# A minibinder for the Streptomyces basic proline-rich protein

Our target is the basic proline-rich protein from Streptomyces: MQPQQPNPYGAGYSPYPPPPAPAPGGRSGGVPGWLWGIGGVLLASAAWGGVLFATGALGGDDKPDLAGYAFADDLCAAADISAFEDDYELDSEPLARSFDGDTLAIGTCDFTLAPIGDDDYNSAYVTYDASWHRGSDPAPEFADSYRFFEQYGDDGFAYTVEELSGLGQEAYLVTRTNDADELDWVILAVRDGWFQASVTWNAYLDTPEYAELVDPRRVTGMLRSATESTLAALRE

We start from this binder: GDRIIVHVKRKGDDDYEIDVEPNLKGANPLKPARRQPPIDIEVDNEDDDPDRPIAVQAHVSGDIITVKIKDGDNKHFFILPL

Here is the predicted structure of the unmutated complex.
Amino acid sequence: MQPQQPNPYGAGYSPYPPPPAPAPGGRSGGVPGWLWGIGGVLLASAAWGGVLFATGALGGDDKPDLAGYAFADDLCAAADISAFEDDYELDSEPLARSFDGDTLAIGTCDFTLAPIGDDDYNSAYVTYDASWHRGSDPAPEFADSYRFFEQYGDDGFAYTVEELSGLGQEAYLVTRTNDADELDWVILAVRDGWFQASVTWNAYLDTPEYAELVDPRRVTGMLRSATESTLAALRE
Amino acid sequence: GDRIIVHVKRKGDDDYEIDVEPNLKGANPLKPARRQPPIDIEVDNEDDDPDRPIAVQAHVSGDIITVKIKDGDNKHFFILPL
């Protein structure tokens, strides 16, 4: 057995060494660094919600229990932002992306929001994501992936972790404040069987006036409402 | 390292050239980063017009970066791969 088959590291750690820094693709001869077209270099790292526990003496995985959540290749169709619309307006078209893999399917929907009537550069980046685990039960890693934040304060950030009831089989709320004690990041994450979903609110706090208007209870309420509505839309 | 550089060049009214120099170590292309990586904004404005400065912010989600440009009263949004 490697040092532990159950993952001793939750989310936020990588048991793998980081890959070597990729050298830029050597465009120096034809396209110097300031004249970049989109040289999108995409490097998948390991999905850190997915370190597996062995499931027993049978030597195989249990059948997936997706809890009635069918894969959706356009998560933006299910992603309900109505809970945000009293406070925010949409700055751009949402972006849906997905991957339908043999052992893991993933969907994301990214929204760029701004406070209603904002004349500054305040923004809220809201991401909905869902994962359908098909190869192994994600439950052993899920709780540790969020409880890890209990010990993760550094660089002027402070985290709180709260387990929530009434959402799937497990749910966590993680909040982050910066060194000015301003809330700038919240995730609500849910697991139901081998299905996971989360909604992440990440603020760009351009002005202290807006930062003072950010109410953690209101942000949490928006995330909970958005989560409940989106899960209902994804359920068969 | 893990630093991202976003170059923005204003080429005219509402016309921008945007290049991103990504560092993709550890990035999951379909999962939002828990912490924004360090992002440097470099603006190359040919006319250096102080009456019309542009403001740029950027946000990474998985393997994409959203670049928001405010140019006077106008906002522009670009979604680019890393």

Every structure and every effect on binding here is a computational call, based on how a model judges the interface, and none is measured.

## The long loop and strand 4

Let's begin with R35P, in the binder's long loop, and A55K, on strand 4. Together they are predicted to improve affinity. R35 forms a salt bridge with target D154, whereas proline nestles against target F149, Y159, R176 and W185. K55 keeps alanine's contact with target Y121 and adds a salt bridge to D206. Proline suits aromatic surfaces and lysine suits an acidic neighbour, so either could be responsible. We carry both forward in our template, the best design so far.

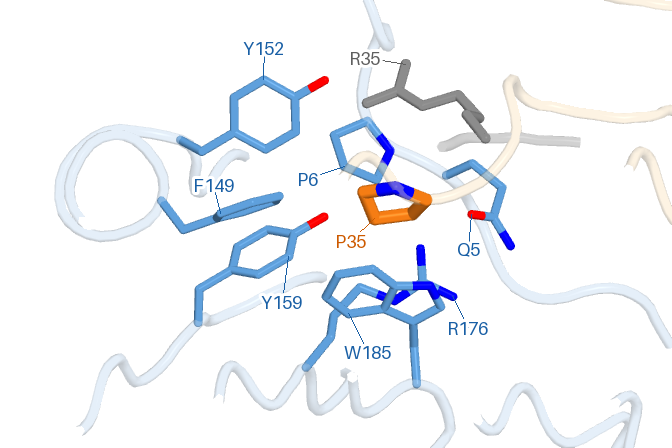
R35P near target F149, Y159, R176 and W185, with the old side chain gray, the new one orange and target residues blue. These views use one predicted model apiece and draw its polar contacts as dashes; the description keeps to bonds found in a majority of the models.

Next door is R34A, and predicted affinity is neither gained nor lost. Arginine rests against target F148, while alanine, in a shifted pose, only grazes target W185. The long side chain seems dispensable, and the template stays as it is.

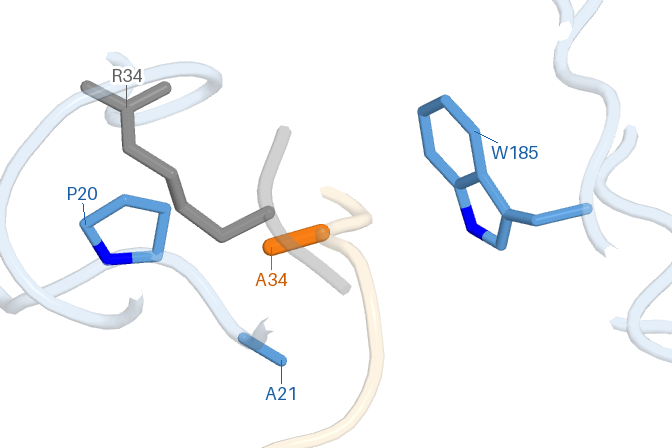
R34A near target P20, A21 and W185, with the old binder laid onto the new pose.

The variant with R34L and S61D is expected to engage the target less strongly than the template. Leucine trades target F148 for N7, Y9, P15 and F149. On strand 4, S61 hydrogen-bonds to target R97 and D110; aspartate makes a salt bridge to the first but brings negative charge close to the second. Repulsion is a plausible cause, though we cannot rule out the leucine.

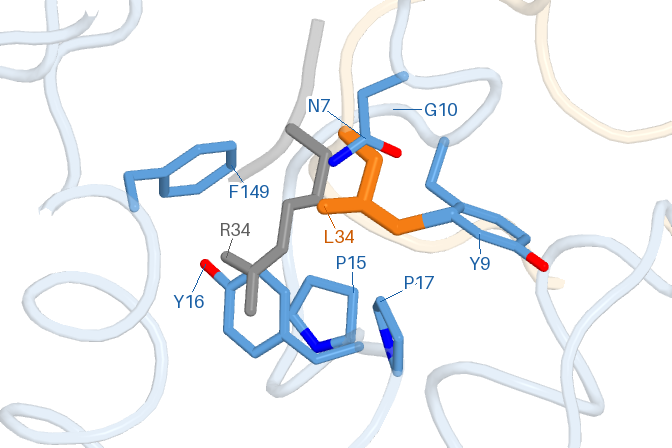
R34L with target N7, Y9, P15 and F149.

With A27F and K55M, modelled binding holds. Binder position 27 makes no lasting contact either way. Methionine gives up the salt bridge to target D206, but still lies against Y121 and makes a backbone hydrogen bond to it. That suggests the charge at 55 is negotiable. We keep neither mutation.

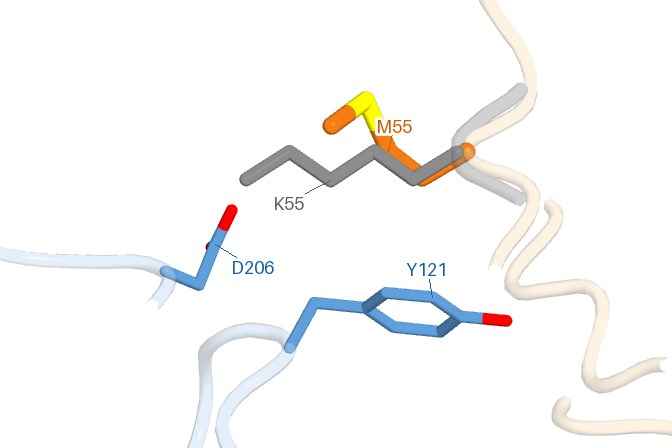
K55M with target Y121 and D206.

## The binder's loops and neighbouring strands

Now take N28Y with P29K. If tested, this variant is expected to come out level with the template. Neither residue at binder position 28 settles on the target, and lysine loses only the faint contact between P29 and target I106. Little is at stake here, and the template stands.

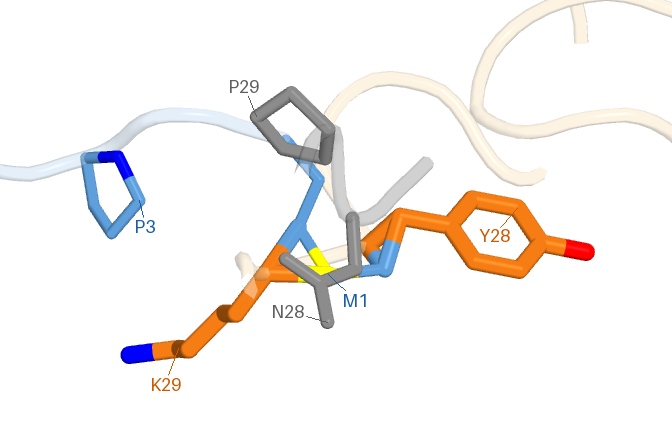
N28Y and P29K near target M1 and P3, with the old binder superimposed on the new pose.

The D63Q mutation is neutral for predicted affinity. Aspartate forms a salt bridge with target R97, which glutamine merely brushes, and binder L30 also loses contact with target I106. Perhaps this ion pair is worth little, as is common when water competes for the charges. The template retains D63.

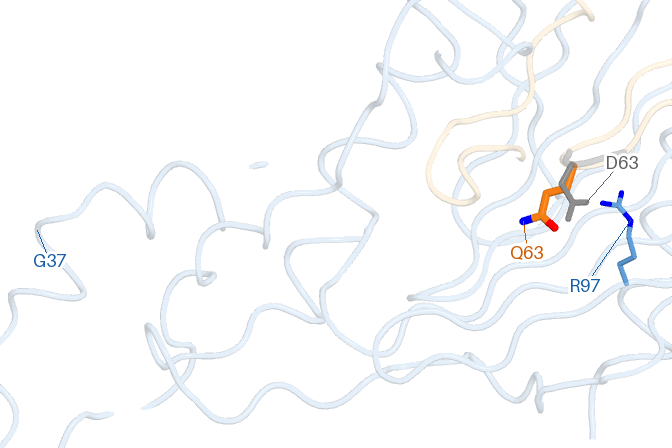
D63Q with target G37 and R97.

Consider P32L with I64K: the pair weakens predicted affinity. Binder position 32 has no persistent partner before or after. On strand 5, I64 leans on target R97, whereas lysine lies against L95, with the binder docked differently. A positive charge may be unwelcome near that arginine, although losing proline could also loosen the loop.

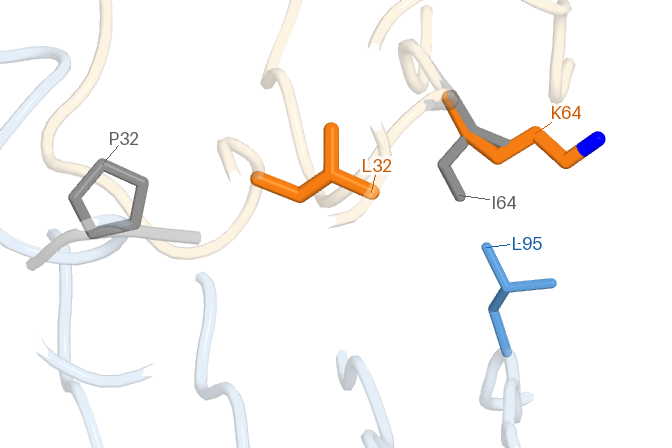
I64K and P32L with target L95, the old binder laid onto the new pose.

As a result of I39N and A58D, a great deal of predicted affinity is lost. Neither original residue has a steady hold on the target, and the variant cannot be placed reliably, so contacts give us no explanation. Both mutations make a nonpolar side chain polar, and aspartate is a poor strand former. The binder's own fold may be suffering.

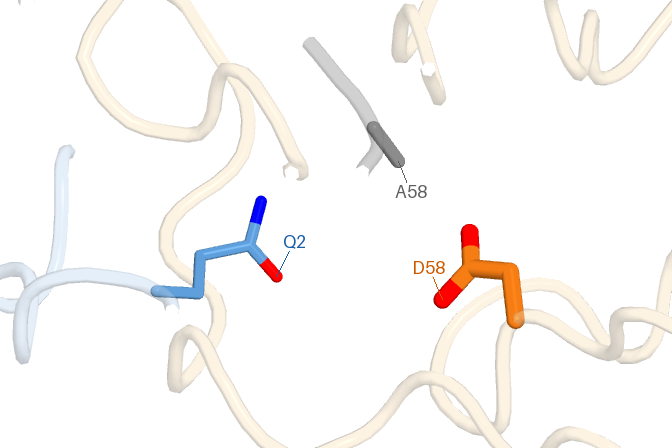
A58D near target Q2, with the variant laid onto the earlier design's pose.

The variant carrying A33G and A58G is predicted to engage the target more strongly than the template. In the loop, glycine skims target F149, W185 and I187, just as alanine does, and position 58 still has no regular partner. As the pose shifts, binder P32 meets target D129 and binder S61 loses a hydrogen bond to target R97. Added flexibility may help the binder settle, but the contacts don't establish that. Both glycines join the template.

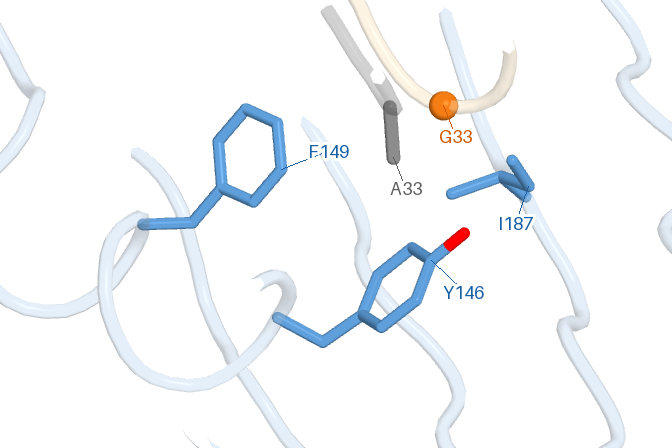
A33G with target Y146, F149 and I187.

## Across strands 4, 5 and 6

With G58A and T66N, computed binding is unchanged. The restored alanine makes a backbone hydrogen bond to target Y204, while position 66 swaps a glancing contact with target T112 for one with Y125. Meanwhile, binder Q57 stops resting against target Y125, and binder H59 loses its hydrogen bond to target N202. Gains and losses may cancel, and we stay with G58 and T66.

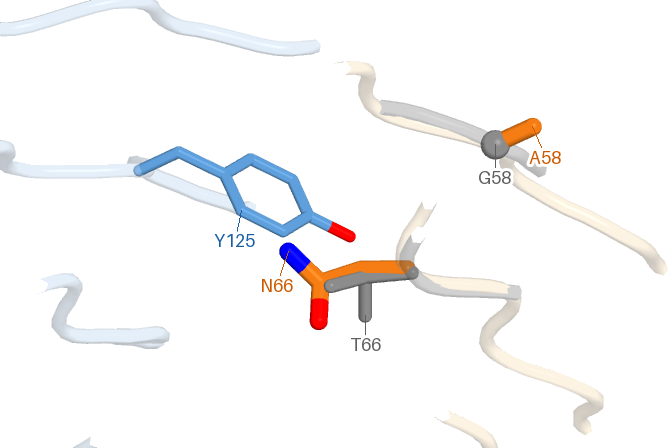
T66N and G58A near target Y125, with the old binder overlaid on the new pose.

Put K55V together with I64K, and we expect the variant to fall far behind the template. Valine keeps contact with target Y121 but cannot make the salt bridge to D206. K64 hardly reaches target R97, and the binder adopts another pose. Both variants containing I64K thus fare worse, which casts suspicion on that lysine, although neither tests it alone.

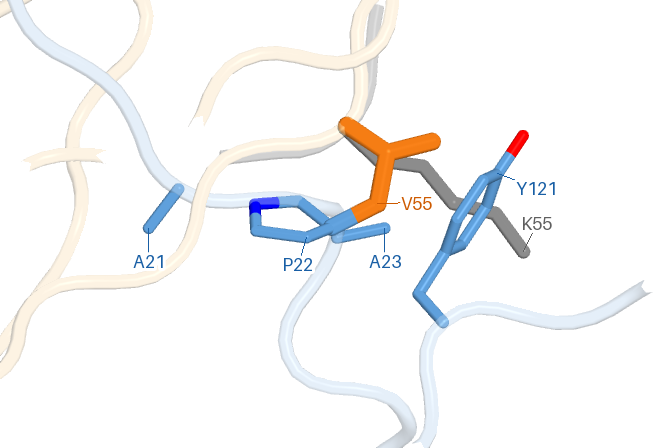
K55V near target A21, P22, A23 and Y121, with the old binder laid onto the new pose.

The G33Y and F77N mutations reduce modelled affinity. In a different pose, tyrosine replaces glycine's light contacts by pressing against target S145 and hydrogen-bonding to Q196. On strand 6, F77 covers target D91 and S92, but asparagine reaches only S92. The cost could come from added bulk in the loop, from losing the phenyl ring's broad surface, or from both.

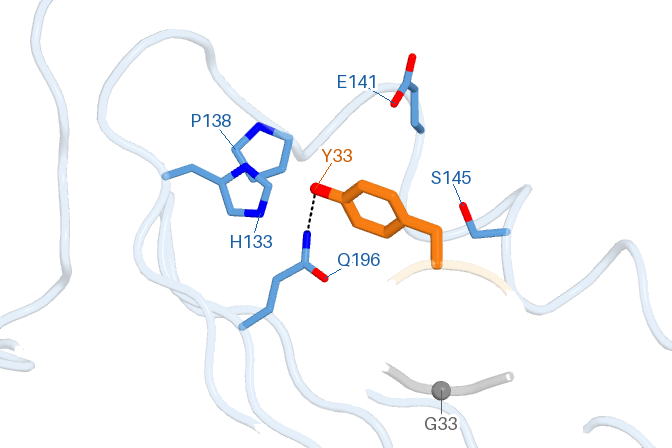
G33Y near target H133, E141, S145 and Q196, with the old binder superimposed on the new pose.

Now for Q57V with K68V: this pair is predicted to weaken affinity. Q57 hydrogen-bonds to target S123, Y125 and the backbone of Y121. K68 also bonds to target Y121 and S123, and forms a salt bridge with D91. Valine's side chain can do none of this: V57 sits against target Y121 and Y204, and V68 only grazes Y125. New contacts elsewhere apparently fail to repay the loss of this polar network.

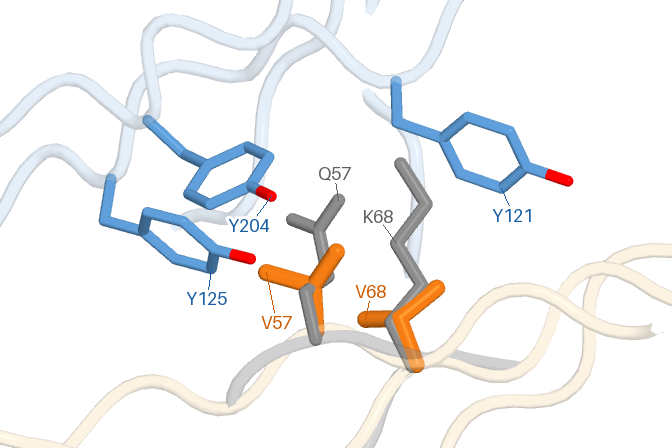
Q57V and K68V near target Y121, Y125 and Y204, with the old binder overlaid on the new pose.

What about Q57V with V56I? Predicted affinity neither rises nor falls. Position 56 stays at the margin of target Y121. V57 again lacks glutamine's hydrogen bonds, but in a different pose it lies against target Y121, Y125 and Y204. Nonpolar contact may therefore suffice at 57, which points toward K68V in the previous loss, unless I56 is compensating here. The template is unchanged.

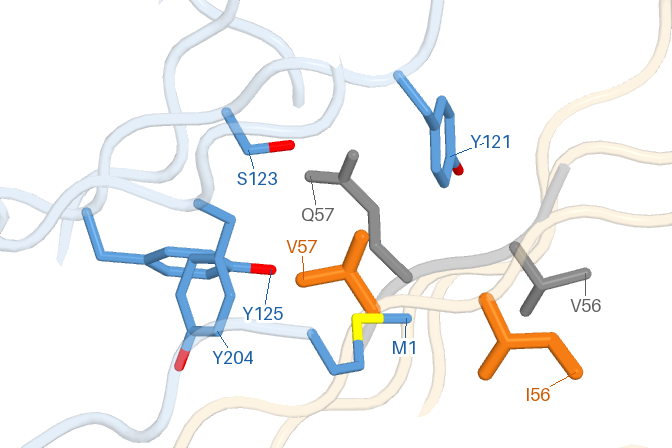
Q57V and V56I with target Y121, S123, Y125 and Y204.

The I64V variant is modelled to engage the target about as strongly as the template. Isoleucine rests on target R97, while the shorter valine just brushes L95 and R97. A smaller nonpolar side chain appears acceptable here, but it offers no advantage, so we keep I64.

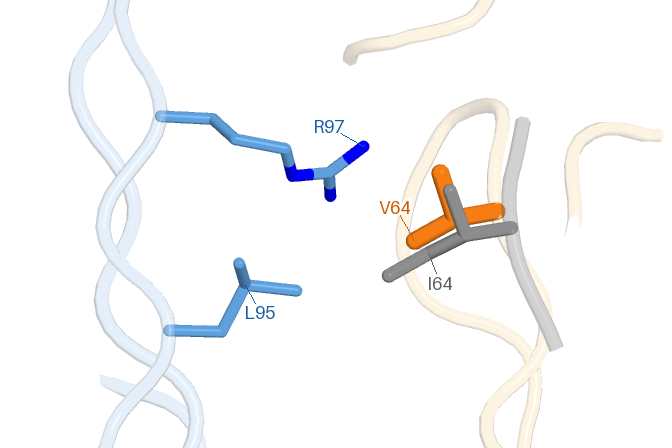
I64V with target L95 and R97.

## The periphery and strand 6

With R3K, predicted binding improves. Neither arginine nor lysine at this position near the binder's N-terminus makes a sustained contact with the target, and both are positively charged. The binder takes up a different pose, but local contacts do not explain the gain. K3 goes into the template.

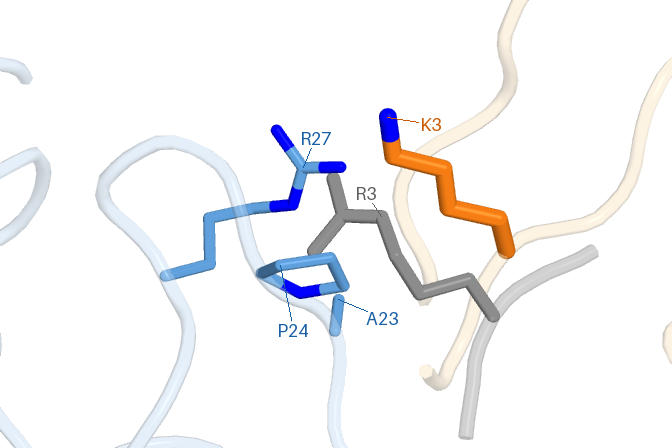
R3K near target A23, P24 and R27, with the old binder laid onto the new pose.

If N28P and I79T are tested together, the prediction puts them level with the template. Binder position 28 again has no stable partner. I79, on strand 6, lies against target L95, which the smaller, more polar threonine scarcely reaches. Binder I64 picks up contact with that leucine, perhaps making up the difference. We adopt neither mutation.

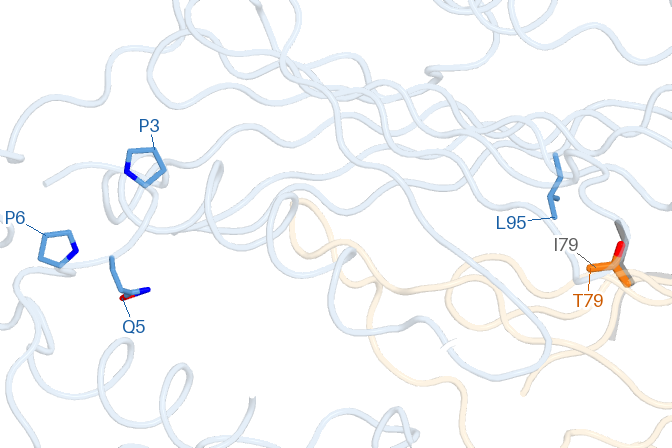
I79T with target P3, Q5, P6 and L95.

The G1Q and F78V mutations are neutral for computed affinity. One is at the binder's N-terminus and the other on strand 6, and neither position consistently meets the target before or after. Side chains alternate along a strand, so 78 probably faces away from the surface that its neighbours touch. The template stays.

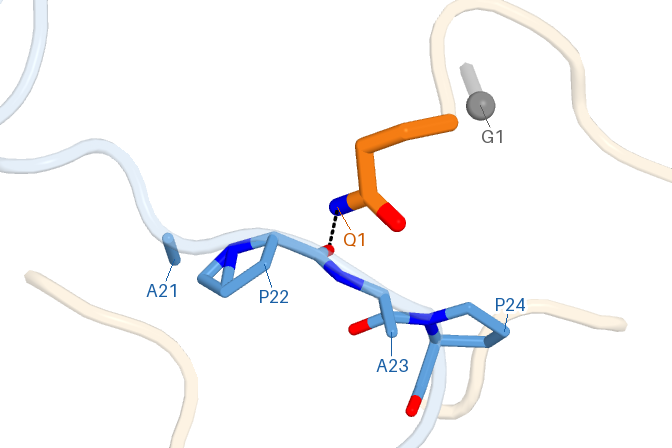
G1Q with target A21, P22, A23 and P24.

## The whole interface

Our best design carries R3K, A33G, R35P, A55K and A58G, and is predicted to bind far better than the start, with a confidently modelled interface.

Here is its sequence: GDKIIVHVKRKGDDDYEIDVEPNLKGANPLKPGRPQPPIDIEVDNEDDDPDRPIKVQGHVSGDIITVKIKDGDNKHFFILPL

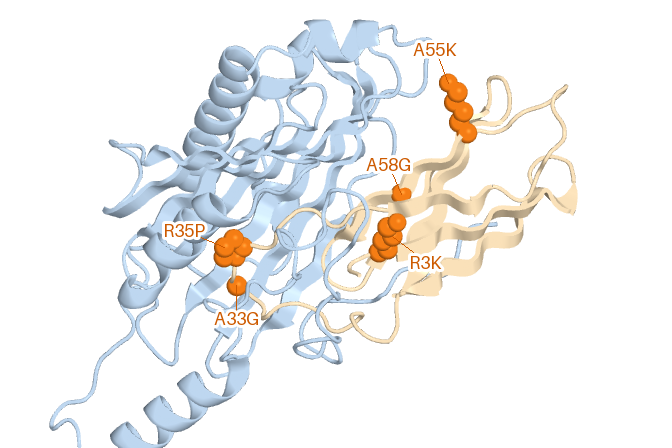
The final complex, with the target pale blue, the binder pale orange and side chains that differ from the start as orange spheres.

So what does this target want? The predictions favor a sheet that combines polar bonds with contact against the target's tyrosines. Binder K55, Q57, K68 and K70 gather around target Y121, and binder H59 meets target Y125 and N202. Lysine looks valuable at 68, where it joins binder K75 in pairing with target D91. Lysine at 55 reaches target D206, though methionine there, like valine at 57, is tolerated in one pairing.

Around target L95 and R97, the predictions favor a small, neutral hydrogen-bonding residue at binder position 61 and isoleucine or valine at 64, while the charge at 63 is optional. Nearby, binder F77 spreads an aromatic ring over target D91, S92 and T112.

In the loop, the favored design offers prolines to aromatic residues: P35 to target Y146 and F149, P37 to target F149 and Y152, and P38 to target W185. Binder positions 33 and 58 stay small, and lysine is preferred to arginine at 3 for reasons we cannot see.

Finally, the predictions argue against aspartate at binder positions 58 or 61, lysine at 64, valine at 55 or 68, tyrosine at 33, and asparagine at 39 or 77. Each of those cautions comes from paired mutations, so the blame on any one residue remains an inference.